# A helical minibinder against an EfeO-type cupredoxin-like domain

The target is an EfeO-type cupredoxin-like domain-containing protein, and the sequence shown may be one domain of it. The site spans strands and neighbouring loops, with both acidic and nonpolar side chains.

Target sequence: MSKFLRASLLMLSLGVVMPAFAGLPSYDLELKDGALNPSTLEVKAGERFKLNLHNTGKGPVEFESQRLRQEKVLAPGAKSFVVIPPLKKGEYEFFDEFHLPDAKGKIIVQ

Starting binder sequence: SEEEEERRNAMYVAKLMAQLRKLMRRGREDPGRREELKREIRELLRELEKHLGNPRLRPFIERVIRRFRRFEAAQ

Every structure and outcome here is predicted, with no binding measurements involved. Each round mutates the incumbent, the best version of the 75-residue binder so far.

## Round 1

Q: How does M17G, in helix 1, compare with the starting design?

A: It ranks lower. Binder Met17 rests against target Pro60 and Phe98, whereas the glycine variant has no reliable pose. Glycine probably removes useful nonpolar contact and may loosen the helix.

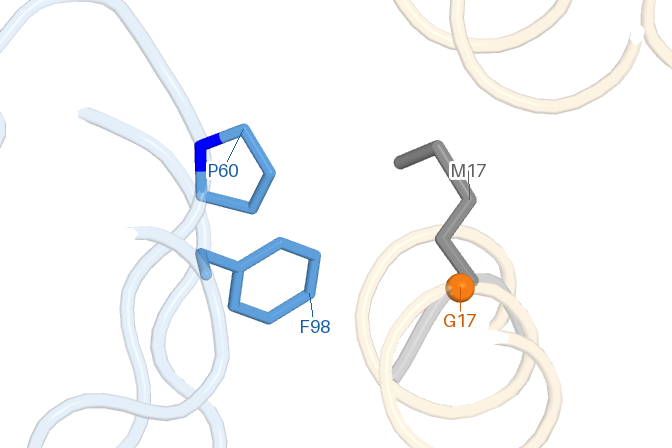
M17G overlaid on the earlier pose, with the old side chain gray, the new one orange, and target Pro60 and Phe98 blue. These views use one predicted model apiece and draw its polar contacts as dashes; only those that persist from model to model count as bonds in the text.

## Round 2

Q: What follows from K22P/R25L in helix 1?

A: A predicted loss. Binder Lys22 forms salt bridges with target Glu62, Glu64 and Glu71, and Arg25 with target Glu97. The variant cannot be placed reliably. Both charges disappear and proline can disrupt a helix, so the causes are inseparable.

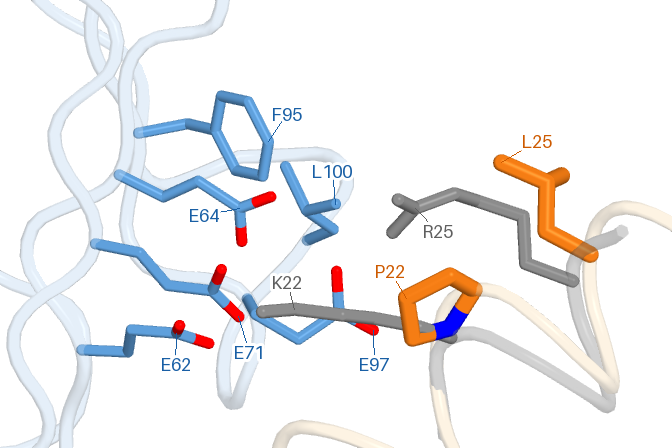
K22P/R25L on the earlier pose, near target Glu62, Glu64, Glu71 and Glu97.

## Round 3

Q: Where does R21L, in helix 1, rank?

A: Far higher, and it becomes the incumbent. Binder Arg21 lay against target Glu97 and Phe98, hydrogen bonding to the Glu97 backbone. Leucine gives up that bond but keeps both neighbours, and binder Arg25 gains contact with target Phe95. A compact nonpolar side chain appears to suit the Phe98 ring better.

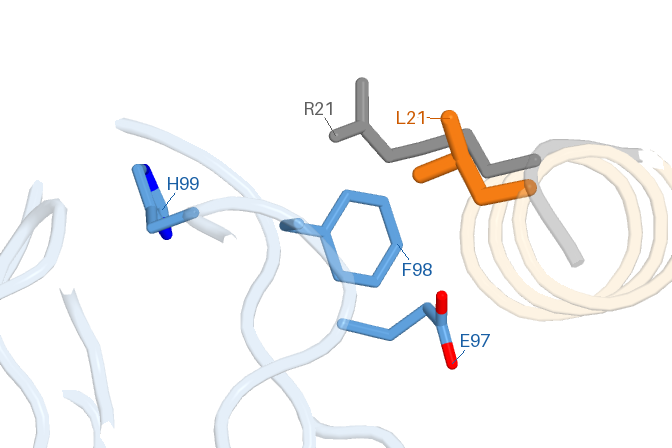
R21L beside target Glu97, Phe98 and His99.

## Round 4

Q: What does L21A do at the same position?

A: It is expected to hurt greatly. Leucine covers target Glu97 and Phe98, while alanine yields no dependable pose. A methyl group is probably too short to fill this space.

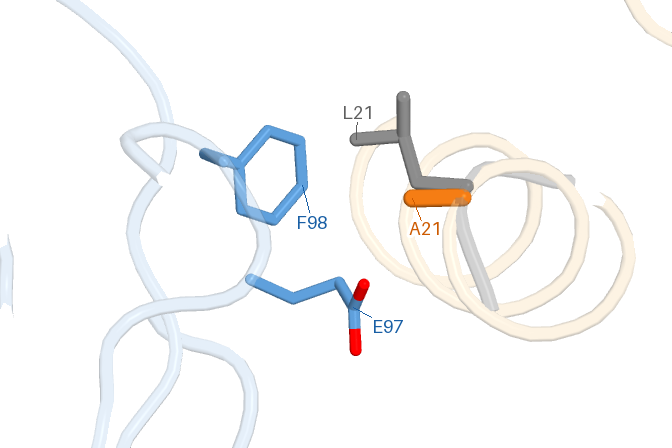
L21A on the earlier pose, with target Glu97 and Phe98.

## Round 5

Q: How does M17G/R70E, spanning helices 1 and 3, fare?

A: It ranks far worse. Glycine only grazes target Phe98, where methionine packed, and binder Phe60 trades target Gly59 for Phe98. Binder position 70 has no lasting contact in either form. Round 1 makes glycine a suspect, although the charge reversal could contribute.

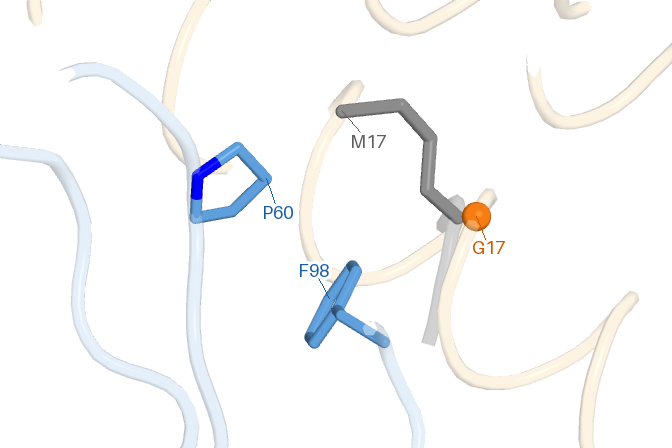
M17G with target Pro60 and Phe98.

## Round 6

Q: Is L21N, in helix 1, expected to help or hurt?

A: It is expected to hurt. Asparagine keeps contact with target Glu97 but loses Phe98. It is close to leucine in size but polar, suggesting that this position needs nonpolar character as well as bulk.

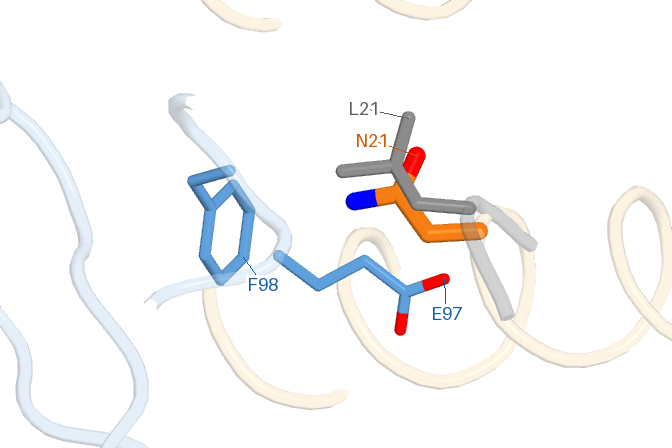
L21N with target Glu97 and Phe98.

## Round 7

Q: What is the outcome of K15Q/K22G in helix 1?

A: A large predicted loss. Binder Lys15 lay on target Val73, and Lys22 paired with target Glu62 and Glu71. Neither replacement holds a contact, and helix 1 slides toward target Ala75 and Pro76. Either lysine may help position the helix.

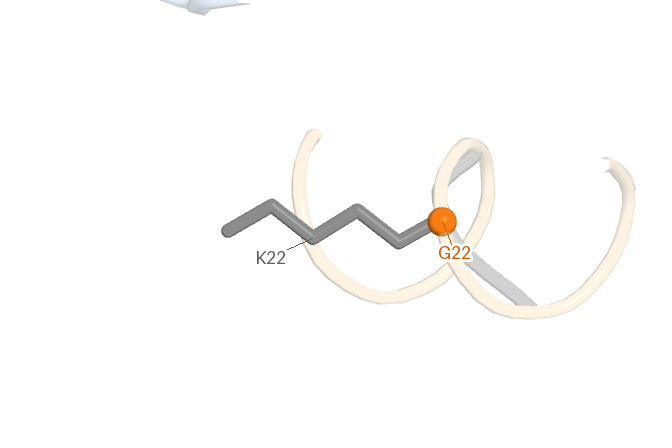
K22G with the old binder overlaid on the new pose and no target residue near enough to draw.

## Round 8

Q: How does K22H rank on its own?

A: Far lower. Lysine's salt bridges to target Glu62 and Glu71 give way to an uncertain pose. Histidine is shorter and mostly uncharged at neutral pH, so this acidic cluster seems to need reach and a dependable positive charge.

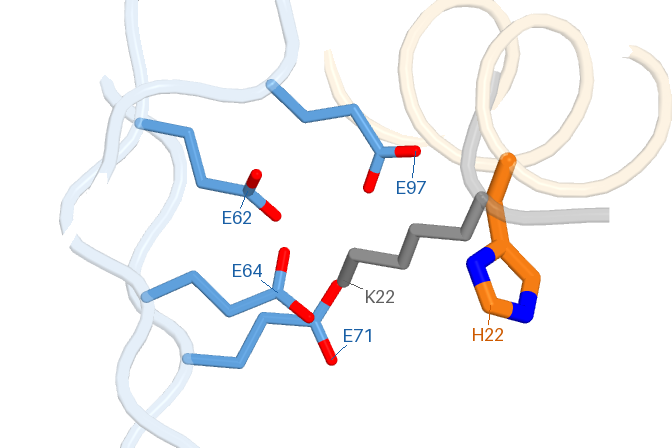
K22H with target Glu62, Glu64, Glu71 and Glu97.

## Round 9

Q: What happens with A10G/R25V in helix 1?

A: The variant ranks much worse. Binder Arg25 bridged target Glu64 and Glu97 and leaned on Phe95, while Ala10 skimmed target Ala75. The binder now sits differently, with neither new residue engaged. Losing arginine's charge is a plausible cause, though both replacements also favor helices less.

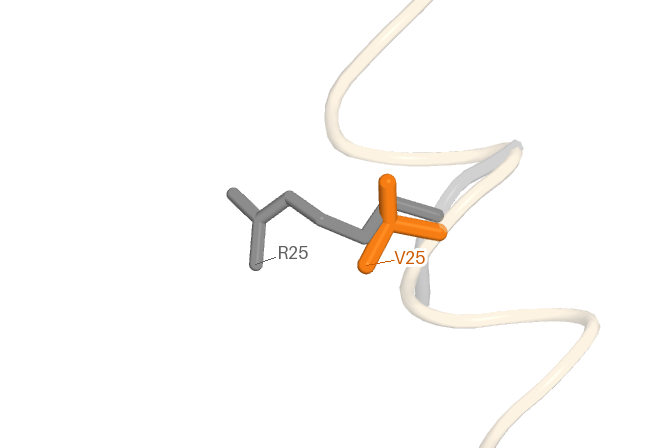
R25V with the old binder laid over the new pose and no target residue in drawing range.

## Round 10

Q: Where does the helix 1 pair M17L/A18L land?

A: It ranks lower than the incumbent. Both original residues contact target Phe98. Leu17 hardly reaches it, while Leu18 keeps it and adds target Glu62 and Glu97. Elsewhere, binder Lys15 loses target Val73, and Arg25 loses target Glu64 and Phe95. Extra bulk may displace neighbours, but neither mutation is tested alone.

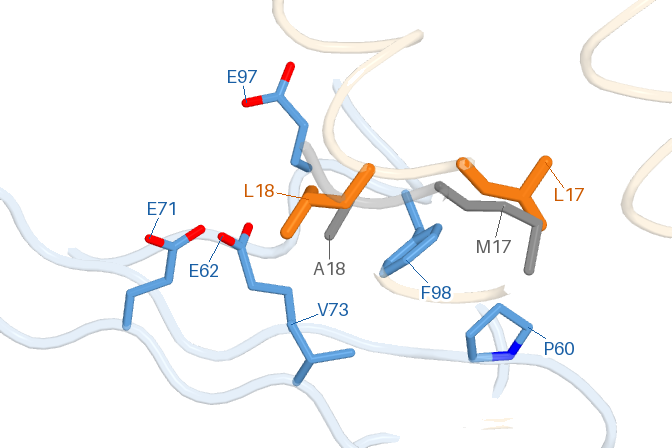
M17L/A18L with target Pro60, Glu62, Glu71, Val73, Glu97 and Phe98.

## Round 11

Q: What is predicted for K15M/F60Y, in helices 1 and 3?

A: A large loss. Methionine still meets target Val73, and tyrosine still lies along target Lys58, Gly59 and Pro60, so the contacts do not explain the result. The missing charge or the added hydroxyl could be responsible.

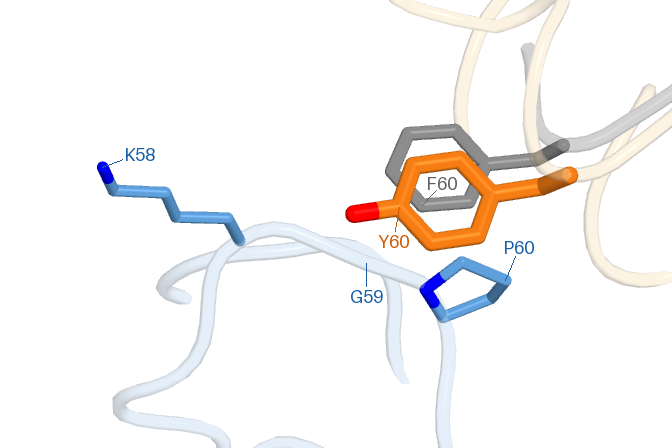
F60Y with target Lys58, Gly59 and Pro60.

## Round 12

Q: How does A14G/R25D, in helix 1, compare?

A: It ranks far lower. Binder Ala14 lightly brushed target Pro60, Val73 and Phe98, and Arg25 paired with target Glu64 and Glu97. No trustworthy pose remains. Aspartate probably repels those glutamates, and glycine may weaken the helix.

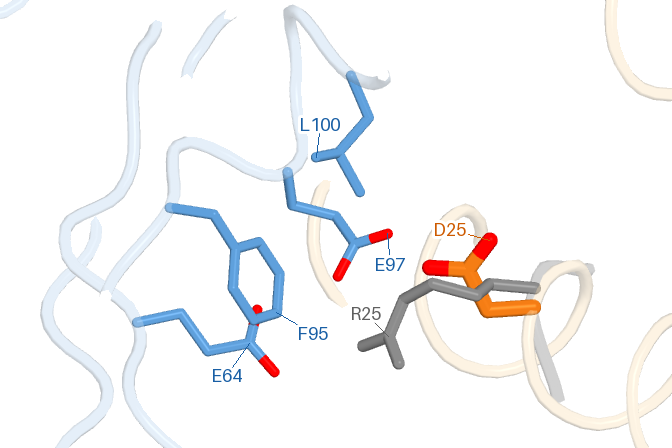
R25D on the earlier pose, with target Glu64, Phe95, Glu97 and Leu100.

## Round 13

Q: What does A14L/R25M do at those positions?

A: It is expected to hurt badly. The binder adopts another pose, in which neither new residue maintains contact. Methionine offers length but cannot replace arginine's salt bridges, and leucine may crowd the space alanine occupied.

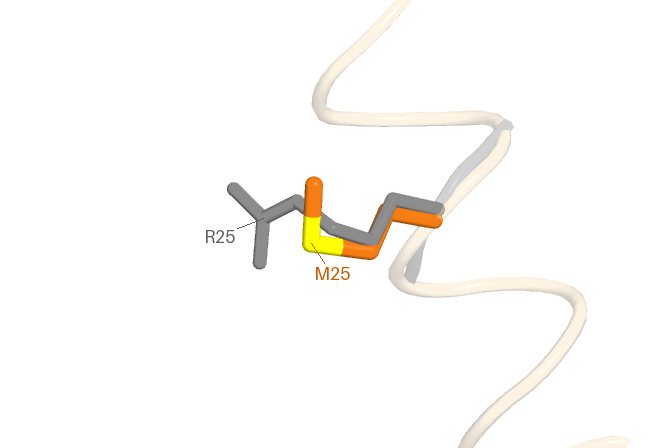
R25M with the old binder superimposed on the new pose and no target residue close enough to show.

## Round 14

Q: How does R25H/R67K, in helices 1 and 3, rank?

A: Much worse. His25 is disengaged in a different pose. Binder position 67, formerly just brushing target Glu97 and Phe98, now forms salt bridges with target Glu62, Glu64, Glu71 and Glu97. The acidic patch seems to recruit another positive residue, but new salt bridges need not mean a better design.

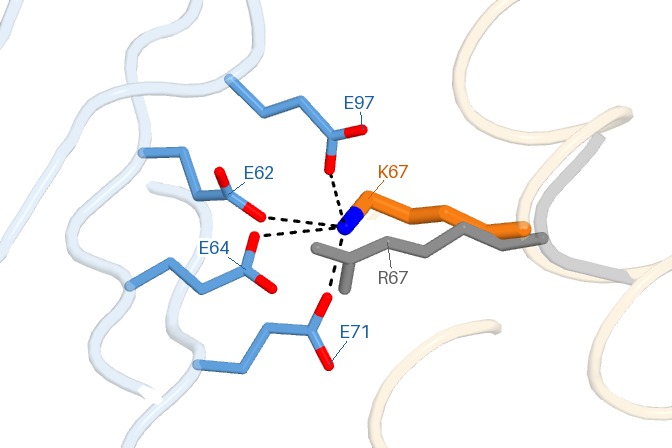
R67K with the old binder on the new pose, beside target Glu62, Glu64, Glu71 and Glu97.

## Round 15

Q: What is the effect of K15E in helix 1?

A: The predicted loss is large. Glutamate loses lysine's contact with target Val73, and the helix shifts toward target Ala75 and Pro76, as in round 7. Binder Met11, Ala18 and Lys22 lose target Val73, Phe98 and Glu62, respectively. With glutamine and methionine also appearing in lower-ranked variants, positive charge here probably matters.

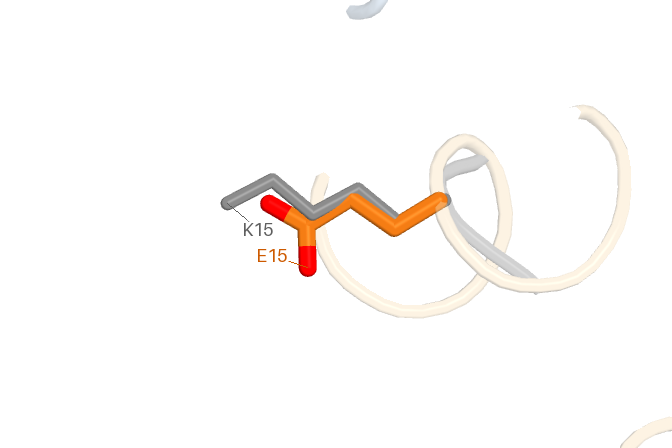
K15E with the old binder on the new pose and no target residue near enough to appear.

## Round 16

Q: Is R25T, in helix 1, expected to help or hurt?

A: It is expected to hurt a great deal. Arginine engaged target Glu64, Phe95 and Glu97, whereas threonine leaves the pose unresolved. This mutation isolates position 25, where a short, neutral side chain presumably cannot supply the charge and reach.

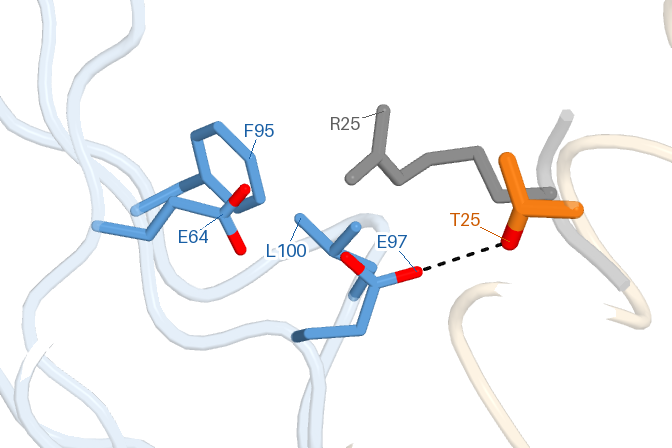
R25T with target Glu64, Phe95, Glu97 and Leu100.

## Round 17

Q: What happens with A10I/L20A in helix 1?

A: It brings a predicted gain and becomes the incumbent. Ala10 grazed target Ala75, and isoleucine also brushes Pro76. Binder position 20 has no persistent contact before or after. In helix 3, Arg67 gains a hydrogen bond to the backbone of target Leu100. A subtle repositioning may help, but neither mutation can take sole credit.

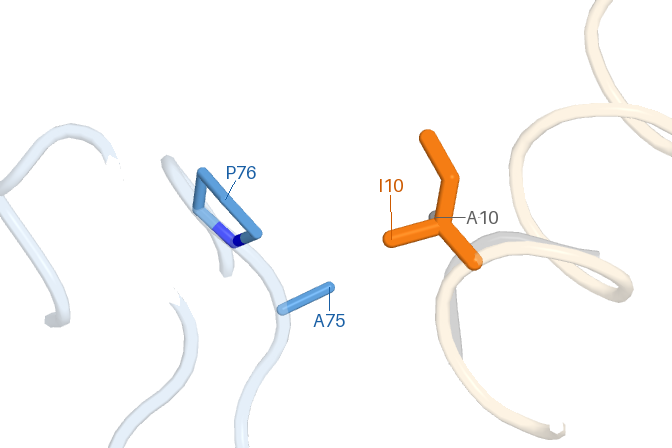
A10I with target Ala75 and Pro76.

## Round 18

Q: Where does R25Y/R63E, in helices 1 and 3, rank?

A: Far lower. Binder Arg25 bridged target Glu64 and Glu97, while Arg63 only skimmed target Phe98 and His99. The variant has no reliable placement. Tyrosine lacks the charge for those bridges, and an added glutamate may be unwelcome near an acidic site.

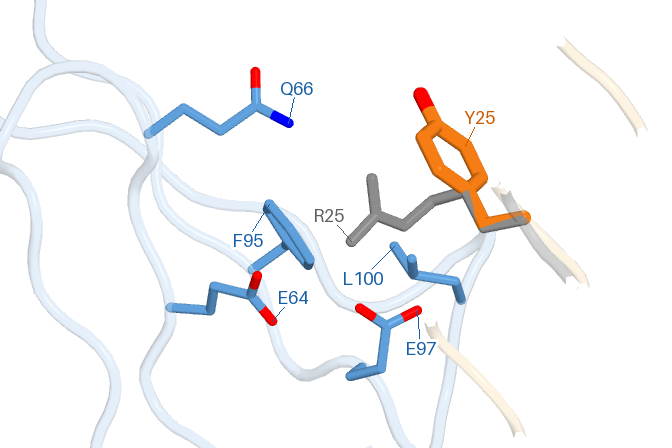
R25Y on the earlier pose, with target Glu64, Gln66, Phe95, Glu97 and Leu100.

## Round 19

Q: How does R25L/F60H, in helices 1 and 3, fare?

A: It ranks much worse. Binder Arg25 paired with target glutamates and Phe60 covered target Lys58, Gly59 and Pro60, but the variant's pose is uncertain. Losing arginine could suffice, so the effect of histidine's smaller, more polar ring remains unknown.

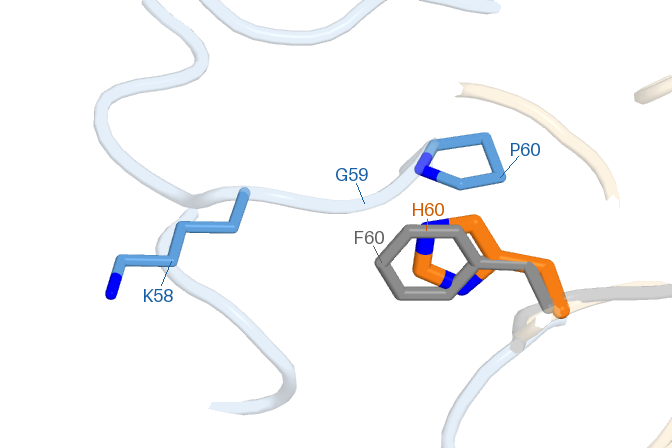
F60H with target Lys58, Gly59 and Pro60.

## What this target wants from a binder

The best design carries A10I/L20A/R21L, from rounds 3 and 17. It ranks far higher than the start, and its interface is predicted with confidence.

Final binder sequence: SEEEEERRNIMYVAKLMAQALKLMRRGREDPGRREELKREIRELLRELEKHLGNPRLRPFIERVIRRFRRFEAAQ

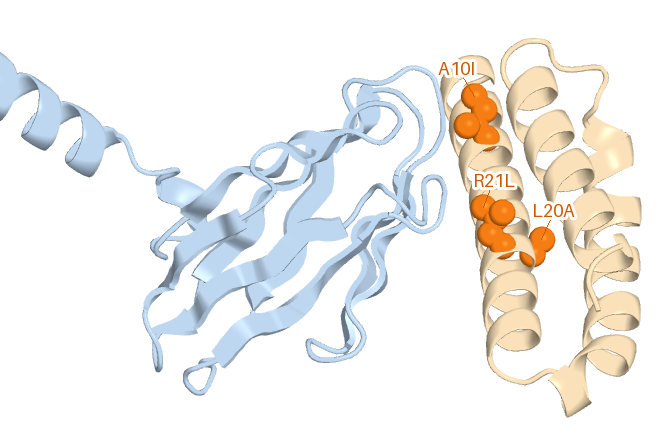
The final complex, with the target pale blue, the binder pale orange and side chains that differ from the start as orange spheres.

The predictions favor a nonpolar patch on helix 1 around target Phe98, formed by binder Met17, Ala18 and Leu21. Leucine at position 21 outranks arginine, alanine and asparagine, and methionine at 17 outranks glycine.

They also favor long, positive side chains nearby: binder Lys22 for target Glu62 and Glu71, and binder Arg25 for target Glu64 and Glu97. Binder Lys15, which joins Met11 on target Val73, appears to need its charge too, despite forming no salt bridge.

From helix 3, Phe60 covers the target loop from Lys58 to Pro60, and Arg67 reaches the backbone of target Leu100. Both were changed only alongside other mutations, so their requirements are less certain. Likewise, binder Ile10 and Ala20 are supported only as a pair.

The predictions argue against glycine or proline along the contact face of helix 1, small or polar residues at position 21, and neutral or acidic replacements at 15, 22 and 25. More tentatively, they favor keeping alanine at 14 and 18, where added bulk may disturb neighbouring contacts.